Target, the phosphocarrier protein HPr from Blastopirellula marina: MGGGRRRTYRRIDSAPRRLNRNLSVGEMTHQHATRRIVIKNQQGLHARPADAFVKLANQFQANVEIERDTLRVSGKSILDLLTLVAEQGVQLTIIADGPDAEAAADALAALVDTFVEEDEQPDTQPD

Starting binder, a nanobody (VHH): QVQLQESGGGLVQPGGSLRLSCAASGSVFRIFFMGWYRQVPGKERELVATINRGGRSFFADSARGRFTISRGNAKNTVYLQMNNLKPEDTAVYYCWSFTLSWESYNTWGQGTQVTVSS

The two are predicted to dock like this:
């Protein structure tokens, strides 16, 4: 992440998106959203909750990244998420950019809050 | 499995209102989110609004301030109230659900047409 990079360009007050991407003359909606979350479930961000996270993230057009300390990975890749080794208590930041970024960040943060309940439901629950 | 059925679409003049409904059936207890997407021919499907199990909702910028999303009493039906409609809102609107299940995360309805035209 370089310090000289322009995320907003010389647009009004929000800026970042239109001039640096697919050119569009009409209005373009573009959101940037972040959510700080804490992994609260005992087993952490293991394969099952990571899969749910990826499946939800892929429903949004926004780019989604997850940051732990200096490591930033794609929130739409289960292998990337698992590399975070996010155990109980780990703080993460959800970073979303795109036309539905606020909805994406909110939905994903809400999903993370359910991970405590998921650990409490045994795998024997029938489909 | 979850099945979704939309209704309420139609033709309306600019500035008008419509209320869309989505009824869910089947394994509805597994639904974590429900919401609405829309698609204009030739473009990607885009989010309009979501509502989670606890009733918290979120909106894409294009819908903010004009649309509201709510659940029915049994939580198996979701409504999208669309006010101050503009021609740009013309699209097929799809109900969507997300479940916490290894076998099936996403379910889509068949869509209902909304046309905003003079």
């Amino acid at each position: 992440m370089g310090g000289g990079r322009r995320r907003t360009y010389r647009r009004i007050d929000s800026a970042p998106r239109r001039l640096n991407r697919n050119l569009s003359v009409g209005e373009m909606t573009h959101q940037h959203a972040t959510r700080r979350i804490v992994i609260k479930n005992q087993q952490g961000l293991h394969a099952r909750p990571a899969d749910a996270f990826v499946k939800l993230a892929n429903q949004f057009q926004a780019n989604v990244e997850i940051e732990r300390d200096t490591l930033r990975v794609s929130g739409k890749s289960i292998l990337d998420l698992l590399t975070l080794v996010a155990e109980q208590g780990v703080q993460l930041t959800i970073i979303a950019d795109g036309p539905d970024a606020e909805a994406a960040a909110d939905a994903l943060a809400a999903l993370v809050d359910t991970f405590v309940e998921e650990d409490e439901q045994p795998d024997t629950q029938p489909d | 499995q979850v099945q979704l059925q939309e209704s309420g679409g139609g033709l309306v003049q600019p500035g008008g209102s419509l209320r869309l409904s989505c009824a869910a059936s089947g394994s509805v207890f597994r639904i974590f989110f429900m919401g609405w997407y829309r698609q204009v021919p030739g473009k990607e499907r885009e989010l309009v609004a979501t509502i989670n199990r606890g009733g918290r909702s979120f909106f894409a910028d294009s819908a903010r301030g004009r649309f509201t999303i709510s659940r029915g009493n049994a939580k198996n039906t979701v409504y999208l109230q669309m006010n101050n409609l503009k021609p740009e809102d013309t699209a097929v609107y799809y109900c969507w659900s997300f479940t916490l299940s290894w076998e099936s995360y996403n379910t889509w309805g068949q869509g209902t047409q909304v046309t905003v035209s003079s």

The site centers on the target's helical residues R48 to Q59 and E102 to T114, with neighbors such as Q31, F60 and D100. The nanobody meets it with all three CDR loops and part of its framework. Residues are numbered sequentially along each chain, not by an antibody scheme. All structures and outcomes here are computed predictions, not measurements.

## Round 1

What does W102E, in the binder's CDR3, do?

Result: It is predicted to be advantageous and becomes the current lead. The tryptophan lay against target R48, whereas the glutamate finds no lasting partner. Binder L100 gains contact with target L111, so the benefit may come from the loop settling differently.

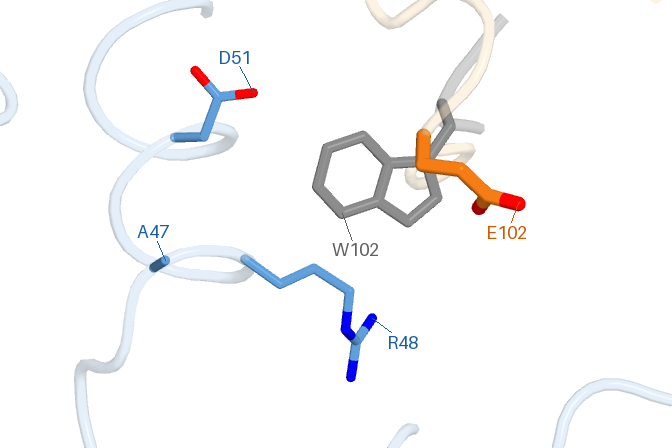
W102E near target A47, R48 and D51, with the old side chain gray, the new one orange and target residues blue. Only one of the repeated predictions is pictured each time, with dashes for its possible hydrogen bonds; a bond that most other predictions lack is treated as absent in the text.

## Round 2

How does F98L, also in CDR3, compare with the current lead?

Result: The prediction is severely damaging. The phenylalanine rested on target K55, L56 and L111, and with leucine the binder cannot be placed reliably. A smaller, branched side chain probably fails to cover this patch.

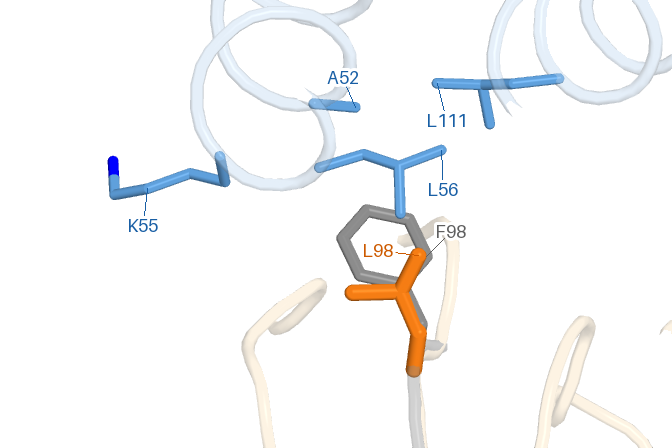
F98L laid onto the earlier pose, with target A52, K55, L56 and L111.

## Round 3

What follows from N106T in CDR3?

Result: This substitution is predicted to be damaging. Threonine touches target Q59 as asparagine did, but binder Y37 loses its packing against Q59, and binder L100 leaves target T114. Branching near the backbone may nudge the neighbors out of place.

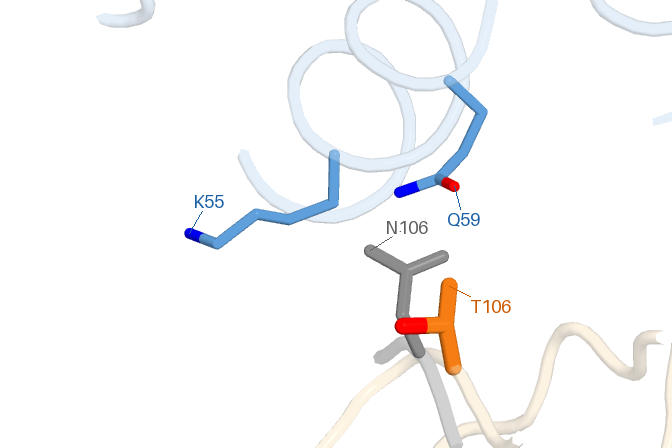
N106T beside target K55 and Q59.

## Round 4

What is the effect of R30G in CDR1?

Result: A damaging effect is predicted. Neither residue holds a steady contact here, though binder L100 loses target T114. Glycine may loosen the loop, or remove a charge suited to the target's acidic tail, but the contacts do not settle the cause.

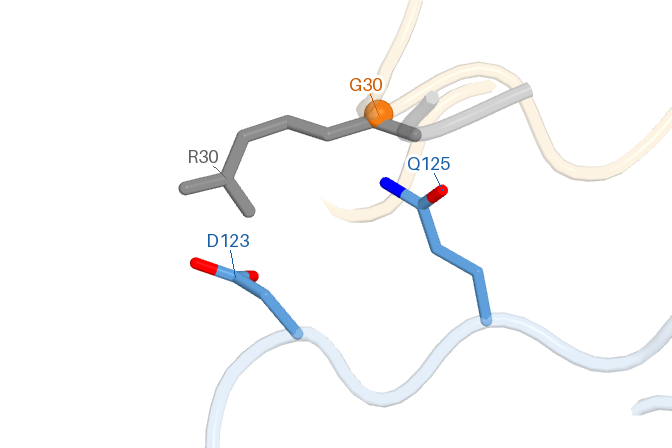
R30G near target D123 and Q125.

## Round 5

How do G54L in CDR2 and F98Y in CDR3 fare together?

Result: The pair is predicted to be advantageous, and both carry forward. Y98 keeps the ring against target L56 and L111 and adds a hydrogen bond to the backbone of target A52. Binder N106 gains one to the backbone of target K55, while binder L100 leaves L111. Position 54 has no steady contact before or after, which points toward the tyrosine, but neither substitution is tested alone.

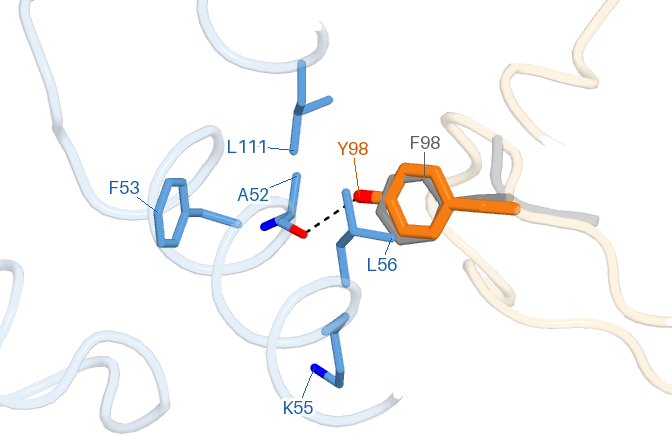
F98Y among target A52, F53, K55, L56 and L111.

## Round 6

What happens with F33L in CDR1?

Result: Predicted to be strongly advantageous, it joins the current lead. The phenylalanine pressed on target L56, A107 and A110, while leucine only grazes L56, F60 and A107. Binder N52 gains a hydrogen bond to target D106. Less bulk may let the surrounding residues seat better.

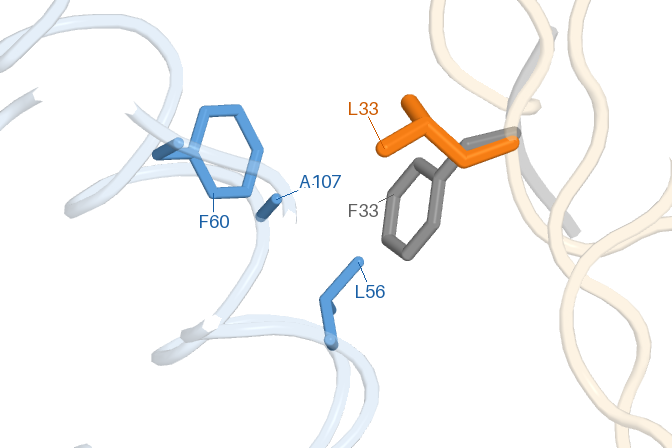
F33L with target L56, F60 and A107, the old binder laid onto the new pose.

## Round 7

And F32A, next door in CDR1?

Result: It is predicted to be severely damaging. The ring spanned target A110, L111 and T114; alanine reaches only L111, and the binder sits differently. This largely nonpolar helix surface seems to need a broad side chain.

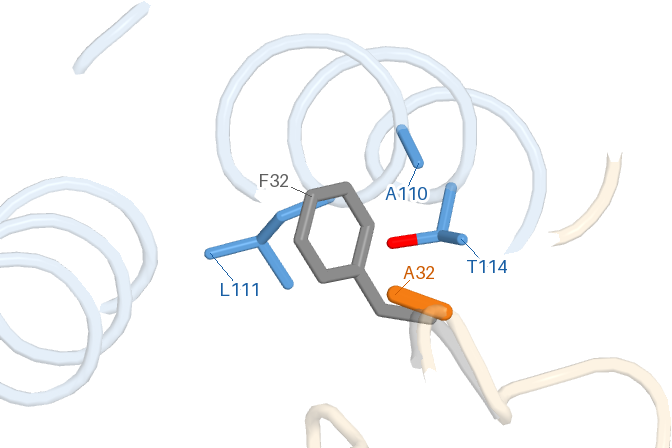
F32A with target A110, L111 and T114, the old binder laid onto the new pose.

## Round 8

How does Y98L in CDR3 fare?

Result: Again the prediction is severely damaging, and no dependable binding arrangement emerges. Leucine cannot supply the tyrosine's hydrogen bond to target A52 or its flat face against target L56 and L111. Since phenylalanine also serves here, the ring is probably the main need.

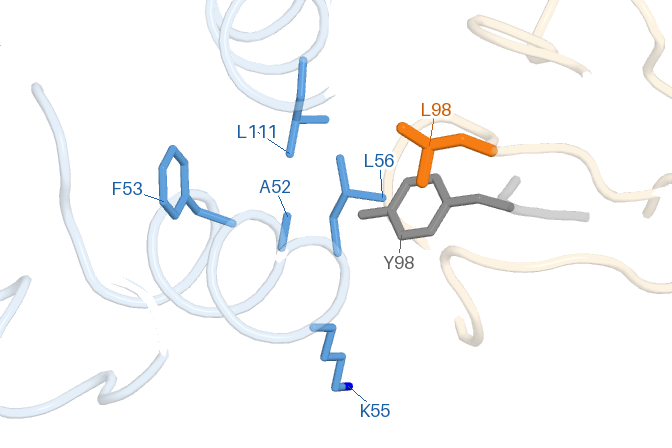
Y98L among target A52, F53, K55, L56 and L111.

## Round 9

What comes of T50I in CDR2 with Y98A in CDR3?

Result: Together they are predicted to be severely damaging, leaving the binder's placement uncertain. Binder T50 only brushed target F60 and A103, whereas Y98 engaged target A52, L56 and L111. Losing the ring fits the earlier rounds, though the isoleucine may contribute.

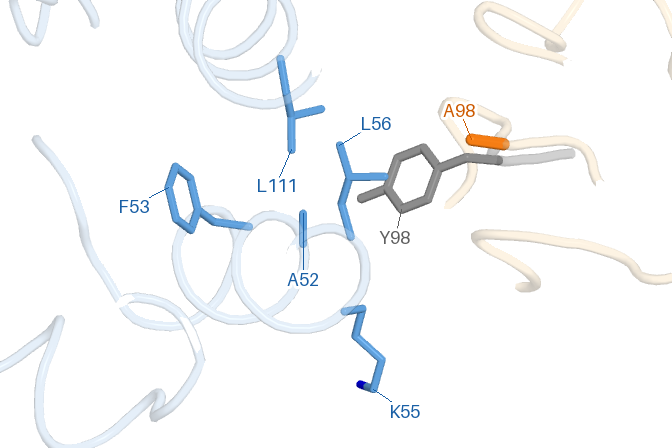
Y98A laid onto the earlier pose, with target A52, F53, K55, L56 and L111.

## Round 10

What does L33Y do in CDR1?

Result: Severe damage is predicted, with no convincing complex. The leucine sat lightly against target L56, F60 and A107. Tyrosine likely crowds this nonpolar space and buries a hydroxyl, consistent with leucine also outperforming phenylalanine.

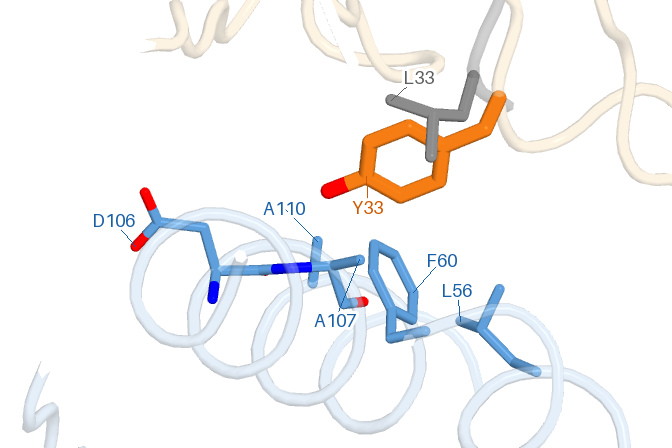
L33Y among target L56, F60, D106, A107 and A110.

## Round 11

How do T50I and F58K, both in CDR2, compare with the current lead?

Result: The combination is predicted to be severely damaging. The binder shifts, and its I50 meets target A107 where threonine grazed F60 and A103. Binder F58 lay across target E102, A103 and D106, while lysine keeps only D106. A positive charge might seem suited to these acidic residues, but the ring's coverage may matter more. The effects of the two substitutions cannot be separated.

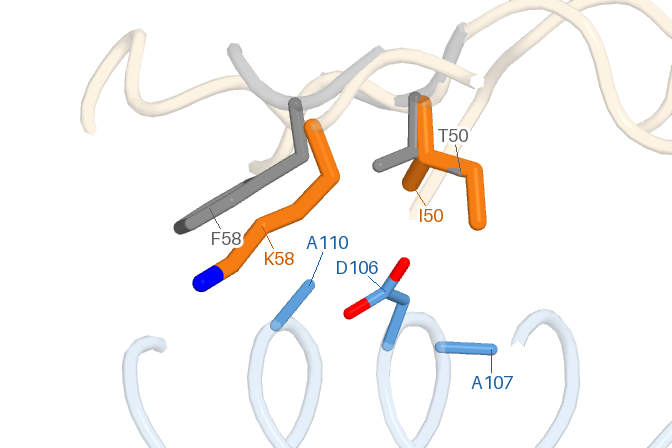
F58K and T50I with target D106, A107 and A110, the old binder laid onto the new pose.

## Round 12

What about M34I in CDR1?

Result: It is predicted to be tolerated, and the current lead stands. Neither side chain engages the target steadily, so this hydrophobic exchange probably leaves the interface alone.

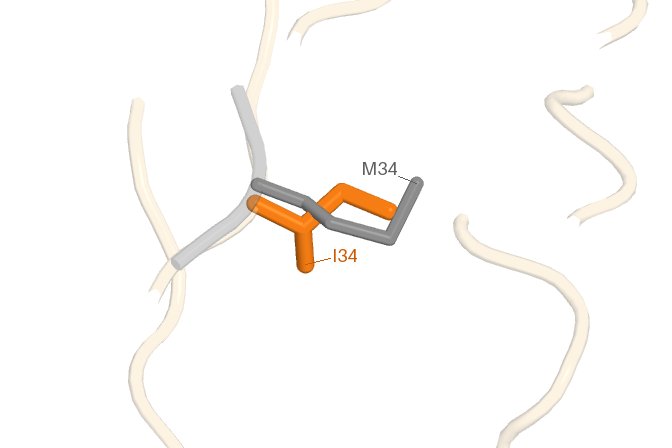
M34I, with no target residue close enough to draw.

## Round 13

What is the effect of L33P in CDR1 with Y105F in CDR3?

Result: The prediction for the pair is severely damaging, and the binder finds no reliable position. Binder L33 lightly touched target L56, F60 and A107, and binder Y105 rested on target A52 and K55. Proline could distort the backbone beside binder F32, but the lost hydroxyl cannot be ruled out.

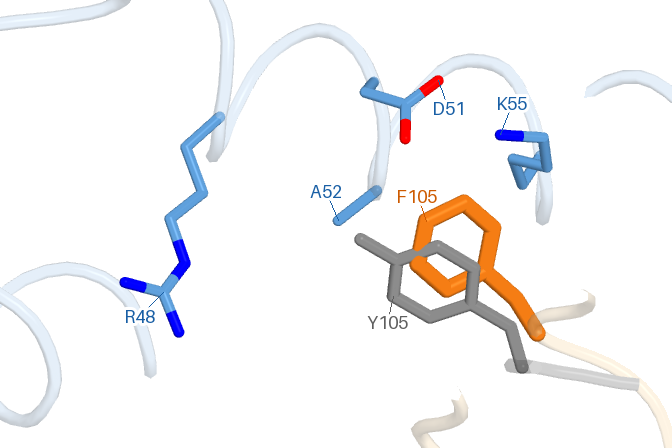
Y105F laid onto the earlier pose, with target R48, D51, A52 and K55.

## Round 14

How does S101G in CDR3 fare?

Result: This one is predicted to be advantageous and is carried forward. Serine skimmed target E118, and glycine has no steady partner. Binder S104 gains a backbone hydrogen bond to target K55, while binder Y105 leaves target A52 and K55 and binder Y98 leaves target L111. Glycine's flexibility may allow the loop a better path.

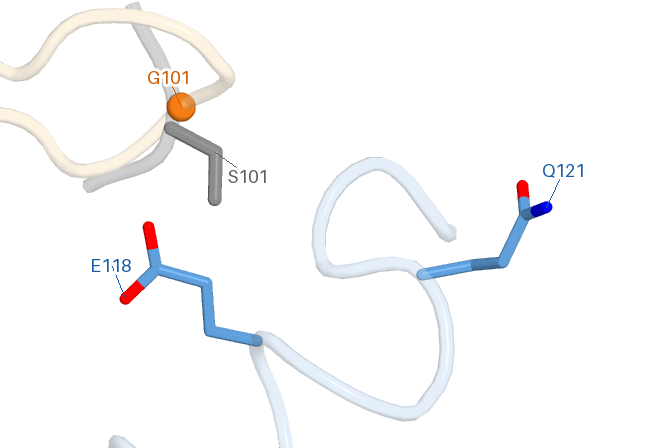
S101G near target E118 and Q121.

## Round 15

What follows from F29K in CDR1?

Result: It is predicted to be tolerated, without displacing the current lead. The phenylalanine touched Q125 in the target's tail, and lysine makes no lasting contact. That peripheral contact seems to count for little.

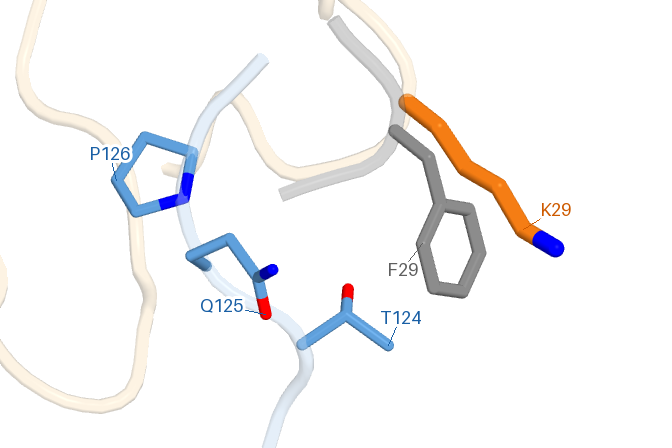
F29K near target T124, Q125 and P126.

## Round 16

What does S104M do in CDR3?

Result: A damaging change is predicted. Serine nestled against target A52 and made a backbone hydrogen bond to target K55. Methionine keeps neither, and binder Y105 returns to both residues. The longer side chain probably does not fit the loop's close approach.

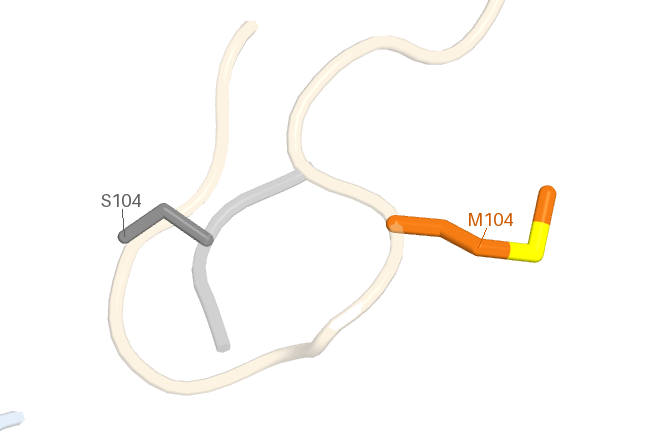
S104M with the old binder laid onto the new pose and no target residue close enough to draw.

## Round 17

How do F29Q in CDR1 and W96K in CDR3 fare together?

Result: They are predicted to be severely damaging, with no trustworthy placement of the binder. Binder F29 touched target Q125, and binder W96 covered target L56 and Q59. Because position 29 accepts lysine, the likelier cause is trading the tryptophan for a charge beside L56, although W96K is not tested alone.

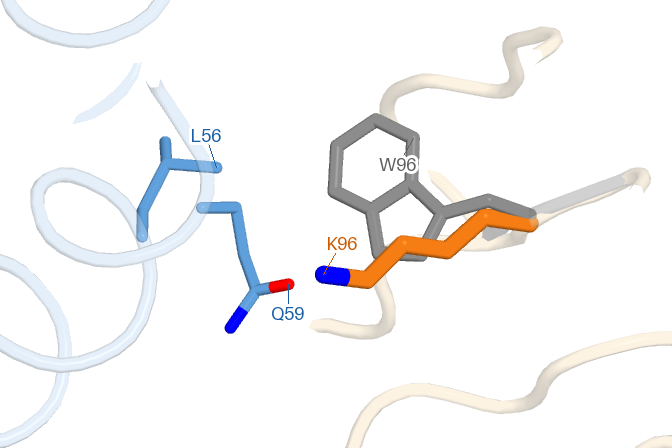
W96K laid onto the earlier pose, with target L56 and Q59.

## What the target wants

The best design comes from round 14 and carries F33L, G54L, F98Y, S101G and W102E. Its interface is confidently modelled and predicted to be far better than the starting one.

Final sequence: QVQLQESGGGLVQPGGSLRLSCAASGSVFRIFLMGWYRQVPGKERELVATINRLGRSFFADSARGRFTISRGNAKNTVYLQMNNLKPEDTAVYYCWSYTLGEESYNTWGQGTQVTVSS

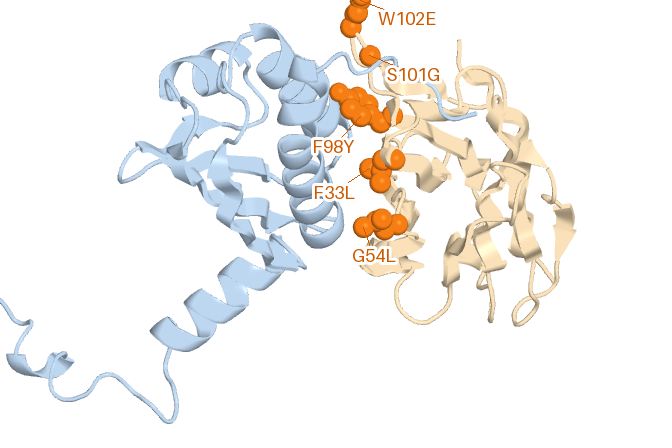
The final complex, target pale blue and binder pale orange, with side chains that differ from the start as orange spheres.

The predictions favor aromatic side chains around target L56. Binder F32 covers that residue along with target A110, L111 and T114, and binder Y98 lies on target K55 and L56 while hydrogen bonding to the backbone of A52. Binder W96, on target L56 and Q59, and binder F58, on target E102, A103 and D106, also look worth keeping, though both were changed only in pairs.

Between these rings, the predictions favor modest size: leucine at binder position 33, glycine at 101, serine at 104 and asparagine at 106. At the edges, binder R56 and R64 form salt bridges with target D106 and E102, and binder Y37, L47 and D61 meet target Q59, F60 and Q31, respectively. None of those binder positions was varied.

Binder positions 29 and 34 appear to allow some freedom. The changes to avoid, on these predictions, are losing the ring at binder position 32 or 98, placing a ring at 33, and putting glycine at 30, methionine at 104 or threonine at 106.